Client: An arginine sits on a strand of my target, the DUF3168 domain-containing protein from Proteiniclasticum, with two more in nearby loops. My binder is a nanobody, numbered sequentially along its chain.

Target: MTIDKFHEWISAALPGTWDIGSLKTGEQRLALYPGRSFINPKGIGQETSYRGHAIRILVHWNKNVLEGQIKAQETYNYIRSATGAIDSKRIIKVDMRDQEAIFMGADDSGVFEFVIDCEIIMER

Starting design: QVQLVESGGGLVQPRGSLRLSCAASGFKFKIIRMSWYRQAPGKEREMVSTIQMQRGKTNYSDSVKGRFTISRDNAKNTVYLHMNSLKPEDTAVYYCNAETIGTDPWGQGTQVTVSS

A model of the two together, with the target as the first chain:
């Protein structure tokens, strides 16, 4: 439902140091941001039964691009396959913006980064 | 905060060509993808083309495939839309959008008018 409840849900399943709304200093961190909706509202019902929650994840990993890619793909796959409930609200479906995590290259410190955009459709 | 400035719009004859530019300016930021959208009077804003900034992977709407080409210059944080074989139905305000880690800003838009 809220980004802090999404954080609670995903951090329980995927080990790592998770930040919300910003990226703190250090390696091997994941940051959660509000995303931009990319799902046509008419495709999920008009407004009352379901709600989309757009989430953006920055995978800020380490100086080994392969380890970063593995972590990003693990994160991507977990979200894509998610079922059940978050914050006691049933997951209707999960849409991924892209077919894979988006490679962002290295930052100024040589840390490799990836971005995952998803939209979680949930009961209200 | 990324700020976006579009340029290159104008009046052009059918089957003509035009190049739009969108320059991202402001403080340093990572841009995931930049996109062109358009909105004709009385219609909803629609995606025209996208480009992933790091890898250069592109996508196009069916209505512009084969006629429009998006490209990027990462050194300048700028994208271009090369528009060829223009048709009256391409007439619209064209908007640039950037998807960044923290915000997804829009440009102010540039008018493209295709008529004789």
């Amino acid at each position: 439902m809220t980004i802090d409840k999404f954080h609670e849900w995903i951090s329980a399943a995927l080990p790592g140091t998770w930040d919300i709304g910003s990226l703190k200093t250090g390696e091997q961190r994941l940051a959660l941001y509000p995303g931009r909706s990319f799902i046509n509202p008419k495709g999920i019902g008009q407004e009352t039964s379901y709600r989309g929650h757009a989430i953006r994840i920055l995978v800020h990993w380490n100086k080994n691009v392969l380890e970063g890619q593995i972590k990003a793909q693990e994160t991507y796959n977990y979200i894509r396959s998610a079922t059940g409930a978050i914050d006691s609200k049933r997951i209707i479906k999960v849409d991924m913006r892209d077919q894979e995590a988006i490679f962002m290259g290295a930052d100024d410190s040589g840390v490799f980064e990836f971005v995952i955009d998803c939209e979680i459709i949930m009961e209200r | 905060q990324v700020q976006l400035v579009e340029s290159g719009g104008g009046l052009v004859q059918p089957r003509g060509s035009l190049r739009l530019s969108c320059a991202a300016s402001g403080f340093k930021f990572k841009i995931i993808r930049m996109s062109w959208y358009r909105q004709a009077p009385g219609k909803e804003r629609e995606m025209v083309s996208t480009i992933q900034m790091q890898r250069g992977k592109t996508n196009y709407s069916d209505s512009v495939k084969g006629r429009f080409t998006i490209s990027r210059d990462n050194a300048k944080n700028t994208v271009y839309l090369h528009m060829n074989s223009l048709k009256p139905e391409d007439t619209a305000v064209y908007y640039c959008n950037a998807e960044t880690i923290g915000t997804d800003p829009w440009g102010q838009g540039t008018q493209v008018t295709v008529s004789s």

Consultant: That is the target's Arg56, with Arg36 and Arg97. The binder's CDR3 meets them with acidic side chains, while CDR1 and CDR2 lie against the target's Phe103 and Met104. All structures and binding effects here are computed, not measured, and may be mistaken.

Client: True or false: lysine in place of the binder's Arg33, with arginine in place of Gly102, would boost predicted affinity.

Consultant: True, predicted affinity goes up. In CDR1, Lys33 keeps the salt bridge to the target's Asp98 and touches its Ile102. In CDR3, Arg102 reaches the target's Tyr33, where glycine made no lasting contact. Either edit could be responsible, and both enter the working design.

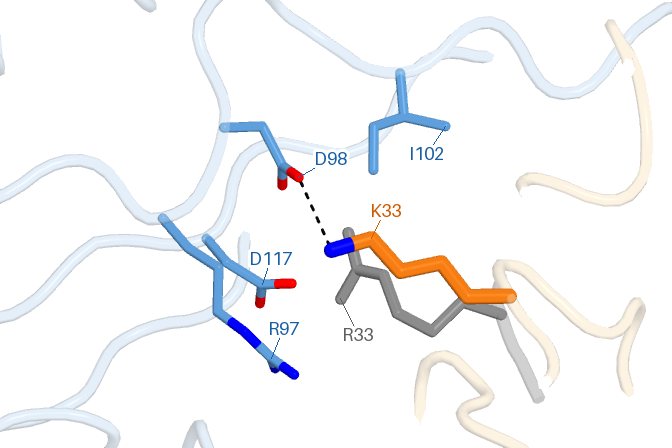
Lysine in place of Arg33 near the target's Arg97, Asp98, Ile102 and Asp117, with the old side chain gray, the new one orange and target residues blue. Only one of the repeated predictions is pictured each time, with dashes for its possible hydrogen bonds; the text counts only contacts that most of the models share.

Client: With tyrosine in place of Gln52, would the modelled binder lose grip?

Consultant: Yes, its predicted grip loosens greatly. This CDR2 tyrosine still touches the target's Ile102 and adds a hydrogen bond to Asp98, but the binder's Lys33 loses both those partners. The ring may crowd out a more useful neighbor, so Gln52 stays.

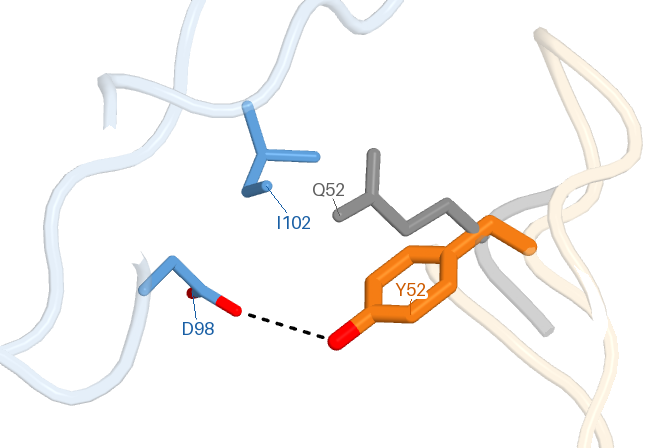
Tyrosine in place of Gln52, by the target's Asp98 and Ile102.

Client: Say what lysine in place of Gln52 and leucine in place of Asp104 do to the interaction.

Consultant: They loosen it sharply in the prediction, leaving no reliable pose. Leucine cannot replace the salt bridges from CDR3's Asp104 to the target's Arg36 and Arg56, and lysine adds charge beside its hydrophobic Ile102. Either could hurt, and neither is kept.

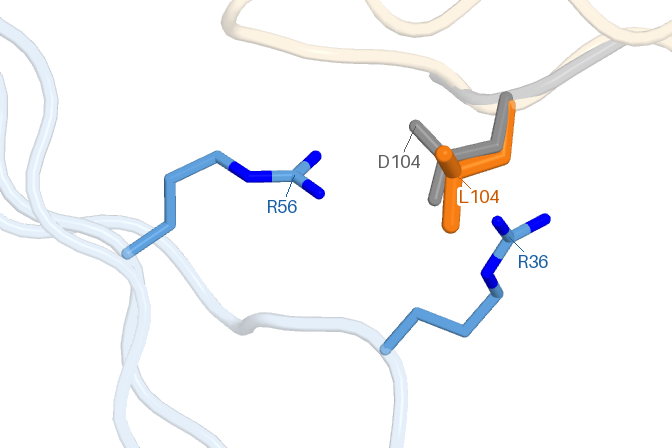
Leucine in place of Asp104, overlaid on the earlier pose by the target's Arg36 and Arg56.

Client: True or false: aspartate in place of Thr100 weakens predicted binding.

Consultant: False, predicted binding strengthens, and Asp100 joins the working design. The backbone hydrogen bond to the target's Arg56 persists, while the binder's Ile101 loses Leu58 and its Asp104 loses the bridge to Arg56. Those contacts don't explain the gain, though extra negative charge may suit this arginine-rich surface.

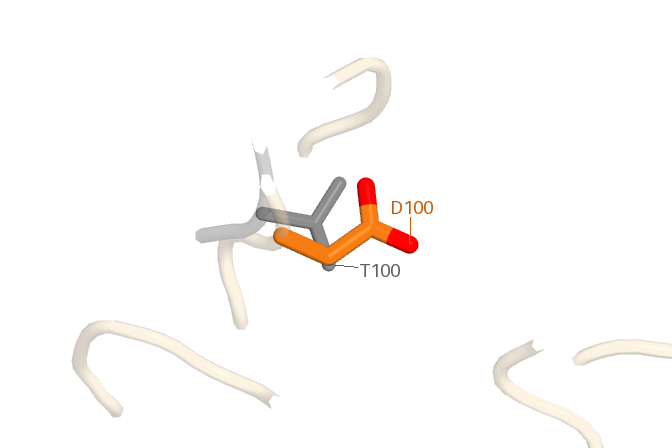
Aspartate in place of Thr100, with no target residue close enough to draw.

Client: Where does a variant stand with serine in place of both Lys33 and Asp100, glutamine in place of Glu99 and aspartate in place of Arg102?

Consultant: Far behind the working design in predicted binding, with no dependable pose. Glu99 was bridging all three target arginines and Lys33 was bridging Asp98. Neutral replacements cannot form those bridges, a plausible cause, though four edits share the blame.

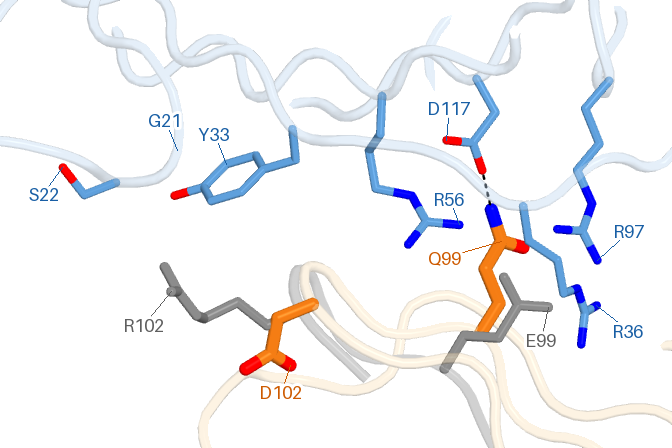
Glutamine in place of Glu99 and aspartate in place of Arg102, with the target's Tyr33, Arg36, Arg56 and Arg97.

Client: True or false: proline in place of both Lys33 and Asp104, methionine in place of Arg55 and aspartate in place of Glu99 would raise computed affinity.

Consultant: False; computed affinity falls steeply, and the pose is uncertain. The prolines remove the charges that paired with the target's Asp98 and Arg36, and may strain the backbone. The other edits' effects cannot be separated out.

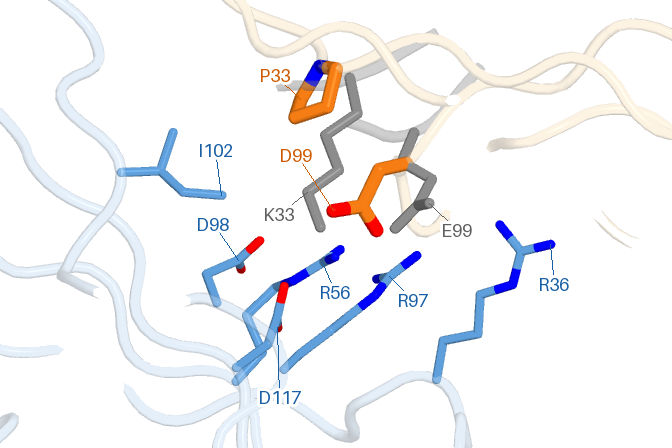
Aspartate in place of Glu99 and proline in place of Lys33, overlaid on the earlier pose near the target's Arg36, Arg56, Arg97 and Asp98.

Client: Would glutamine in place of Ile101 cost the binder grip in the model?

Consultant: Yes, its modelled grip loosens severely, and no convincing pose emerges. This CDR3 isoleucine rests against the target's Tyr33, Arg56 and Val115. A polar amide probably suits that largely nonpolar patch poorly, so Ile101 stays.

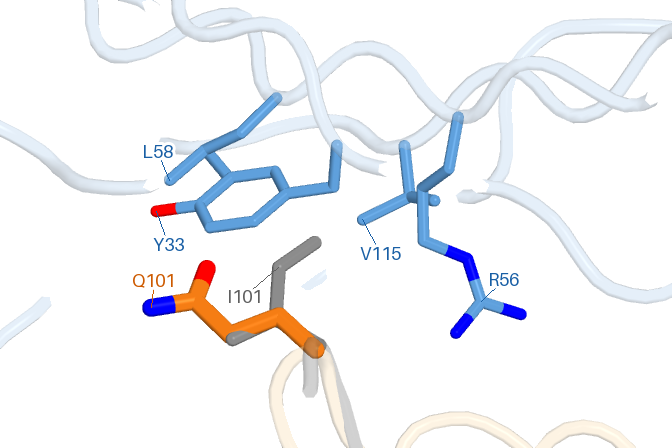
Glutamine in place of Ile101, overlaid on the earlier pose among the target's Tyr33, Arg56, Leu58 and Val115.

Client: Say what happens with tyrosine in place of Lys33, glycine in place of Arg55, aspartate in place of Glu99 and glutamate in place of Asp100.

Consultant: The predicted interaction loosens greatly. Asp99 still bridges the three target arginines, and Glu100 keeps the backbone bond. However, the binder's Tyr33 offers the target's Asp98 only a hydrogen bond, and Gly55 gives up contact with Phe103. Those losses may matter, but neither is isolated.

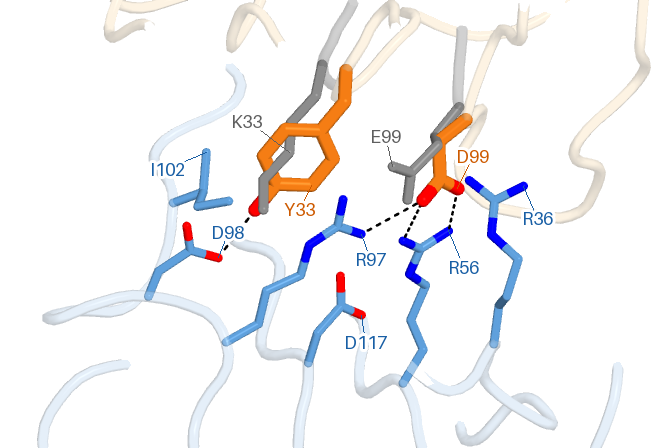
Aspartate in place of Glu99 and tyrosine in place of Lys33, near the target's Arg36, Arg56, Arg97 and Asp98.

Client: True or false: arginine in place of Lys33, tyrosine in place of Gln54, valine in place of Arg55 and isoleucine in place of Arg102 weaken modelled binding.

Consultant: False, modelled binding strengthens, and all four enter the working design. Arg33 bridges the target's Asp117 as well as Asp98, despite lying near Arg56 and Arg97. Tyr54 covers the target's Phe103, Met104 and Gly105, Val55 touches Phe103, and the binder's Ile102 meets the target's Tyr33. These three keep existing partners with more hydrophobic side chains, which may help. The binder's Lys30 also gains a bridge to Glu113, so no single edit earns the credit.

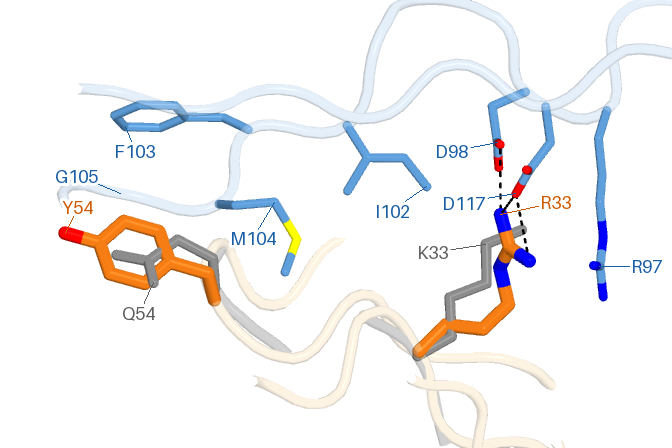
Arginine in place of Lys33 and tyrosine in place of Gln54, with the target's Asp98, Phe103, Met104, Gly105 and Asp117.

Client: Where does arginine in place of both Phe29 and Val55 leave us?

Consultant: About level with the working design in predicted binding, so nothing changes. Position 29 in CDR1 makes no lasting target contact either way. Arg55 touches the target's Phe103 as valine does, presumably through its hydrocarbon stretch.

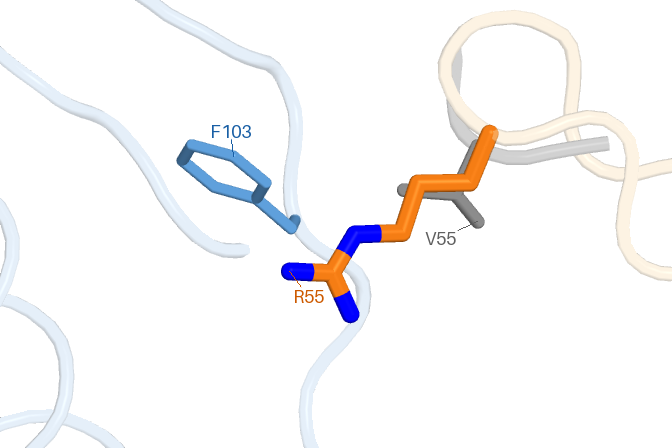
Arginine in place of Val55, beside the target's Phe103.

Client: True or false: isoleucine in place of Val55 would boost expected affinity.

Consultant: False; expected affinity stays about level. The extra carbon finds no partner beyond the target's Phe103, and Val55 remains.

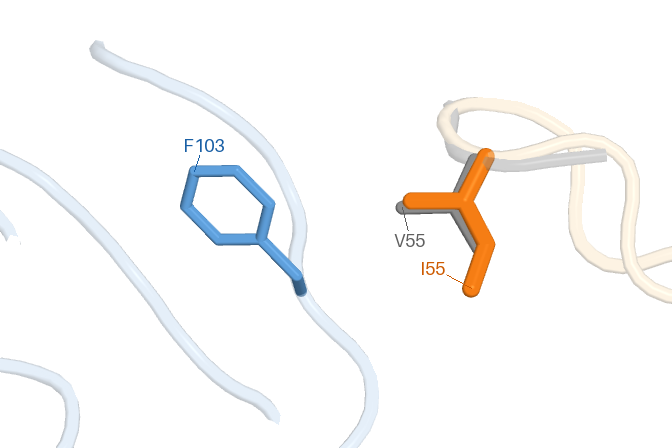
Isoleucine in place of Val55, beside the target's Phe103.

Client: With threonine in place of both Tyr54 and Glu99, asparagine in place of Asp100 and valine in place of Ile101, would predicted grip slip?

Consultant: Yes, predicted grip loosens a great deal. Thr99 only grazes the target's Arg56 and Arg97, which glutamate bridged. Thr54 misses Gly105, and Val101 exchanges Arg56 for Leu58. Removing two acids near the arginines is a likely contributor, though the smaller side chains may also cost something.

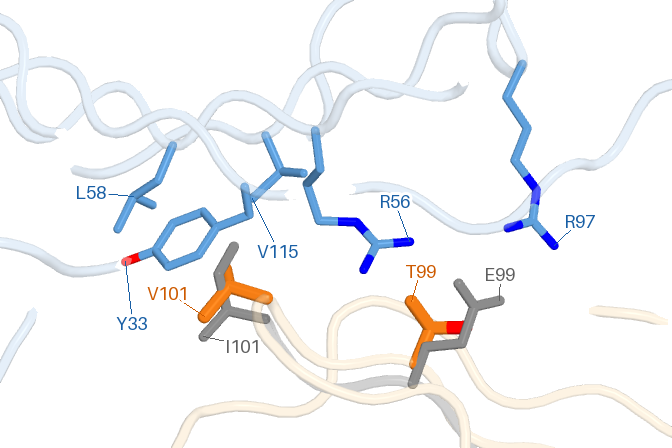
Valine in place of Ile101 and threonine in place of Glu99, near the target's Tyr33, Arg56, Leu58 and Arg97.

Client: Say what comes of arginine in place of Lys30, glutamine in place of Arg33, isoleucine in place of Tyr54 and glycine in place of Ile102.

Consultant: The computed interaction loosens sharply. Arg30 keeps the bridge to the target's Glu113 but leaves Met104. Gln33 forms neither aspartate bridge, Ile54 misses Gly105, and Gly102 no longer holds the target's Tyr33. Several losses may add up.

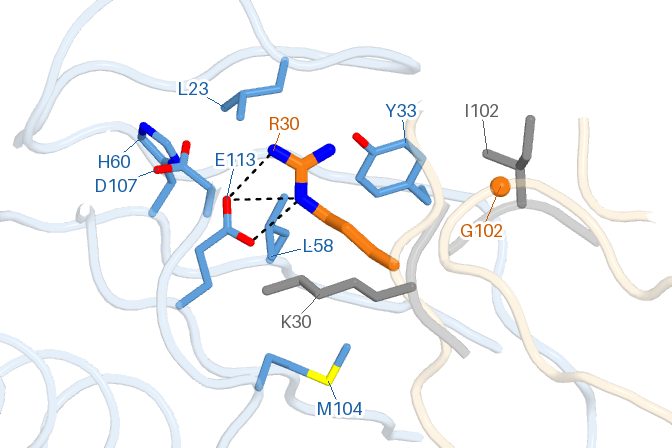
Arginine in place of Lys30 and glycine in place of Ile102, with the target's Tyr33, Leu58, Met104 and Glu113.

Client: True or false: tryptophan in place of both Arg33 and Ile101 weakens predicted binding.

Consultant: True, it is predicted to be much weaker, with no trustworthy pose. Tryptophan lacks arginine's charge for the target's Asp98 and Asp117, and may be too bulky where isoleucine meets its Tyr33 and Arg56.

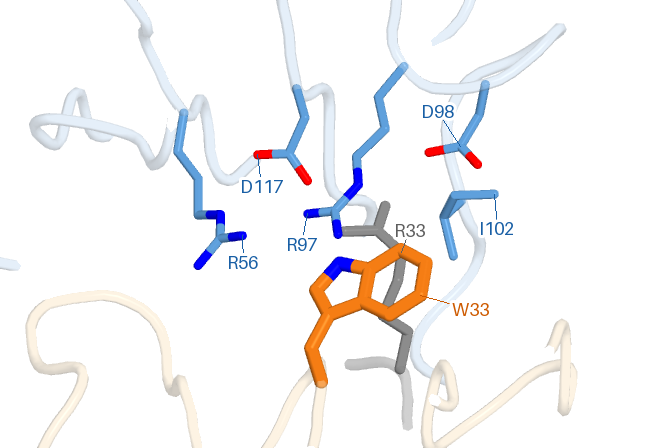
Tryptophan in place of Arg33, near the target's Arg56, Arg97, Asp98 and Asp117.

Client: Where does valine in place of the binder's Ile102 stand?

Consultant: Roughly level in modelled binding, so isoleucine stays. Valine still reaches the target's Tyr33, apparently well enough, although the binder's Ile101 loses its backbone hydrogen bond to Arg56.

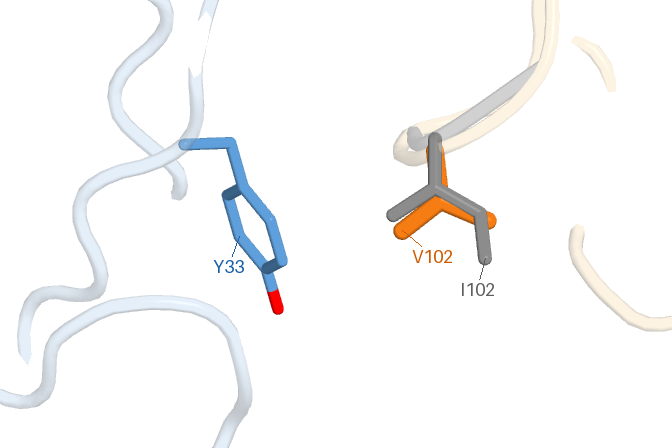
Valine in place of the binder's Ile102, beside the target's Tyr33.

Client: True or false: arginine in place of Lys57 and aspartate in place of Ile101 would lift computed affinity.

Consultant: False; computed affinity drops heavily, and no pose is convincing. CDR2's Lys57 was hydrogen bonding to the target's Gln99, and that edit may contribute. Still, the glutamine trial suggests that position 101 handles polarity poorly, even with the target's Arg56 nearby to attract an acid.

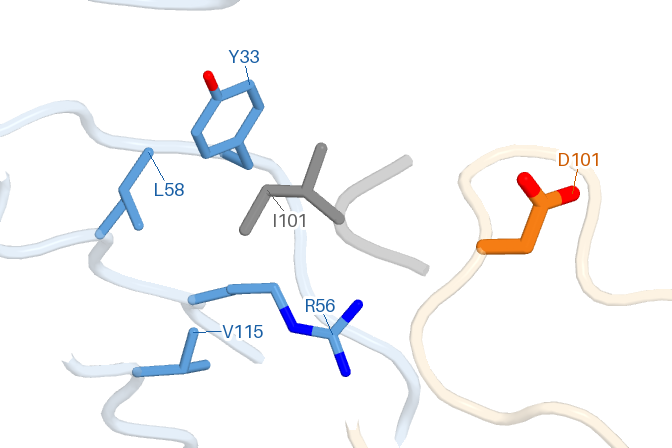
Aspartate in place of Ile101, overlaid on the earlier pose among the target's Tyr33, Arg56, Leu58 and Val115.

Client: Would glycine in place of Arg33 loosen the predicted grip?

Consultant: Yes, by a wide predicted margin. The bridges to the target's Asp98 and Asp117 vanish, while the binder's Lys30 leaves Met104 and its Ile32 leaves Arg56. Escaping the nearby positive charges evidently does not compensate.

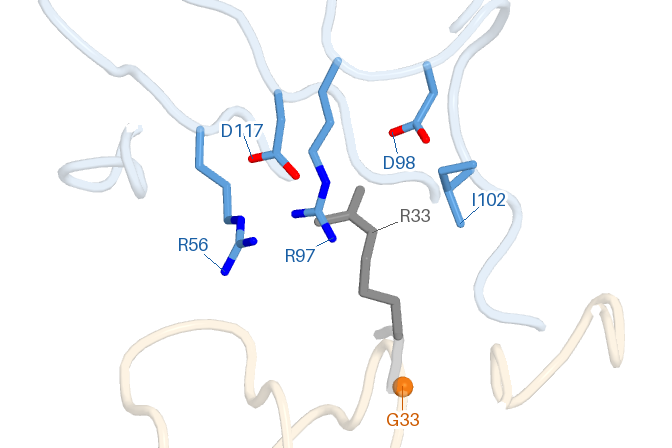
Glycine in place of Arg33, near the target's Arg56, Arg97, Asp98 and Asp117.

Client: Which design is best overall?

Consultant: The working design, which has a confidently modelled interface and is predicted to bind far better than the start. It carries Tyr54, Val55, Asp100 and Ile102, with Arg33 restored.

Final design: QVQLVESGGGLVQPRGSLRLSCAASGFKFKIIRMSWYRQAPGKEREMVSTIQMYVGKTNYSDSVKGRFTISRDNAKNTVYLHMNSLKPEDTAVYYCNAEDIITDPWGQGTQVTVSS

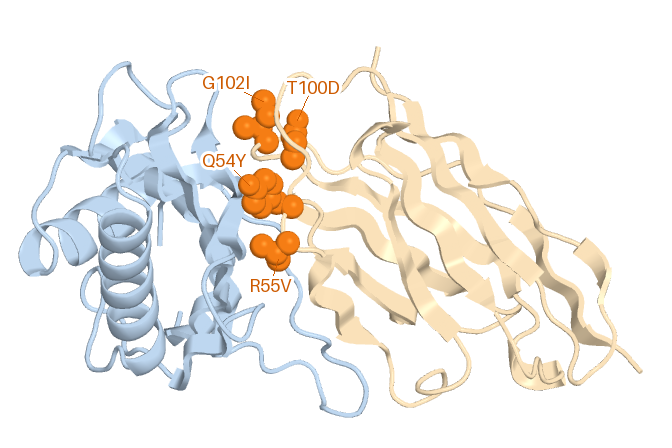
The whole final complex, with the target pale blue, the binder pale orange and side chains that differ from the start as orange spheres.

Client: What does this target want from a binder?

Consultant: The predictions favor a positive side chain at binder position 33, facing the target's Asp98, and Ile101 against its Tyr33 and Arg56. They also favor acids toward the target's arginines: Asp100 helps on its own, while the case for Glu99 and Asp104 rests on their salt bridges and on combined edits.

Around that core, the best model lays the binder's Ile32 and Tyr54 over the strand bearing the target's Met104, and pairs Lys30 with the target's Glu113. Valine and isoleucine serve about equally at binder positions 55 and 102. The predictions argue against losing the charge at 33, putting a polar residue at 101, replacing Gln52 with tyrosine or stripping the acids from CDR3.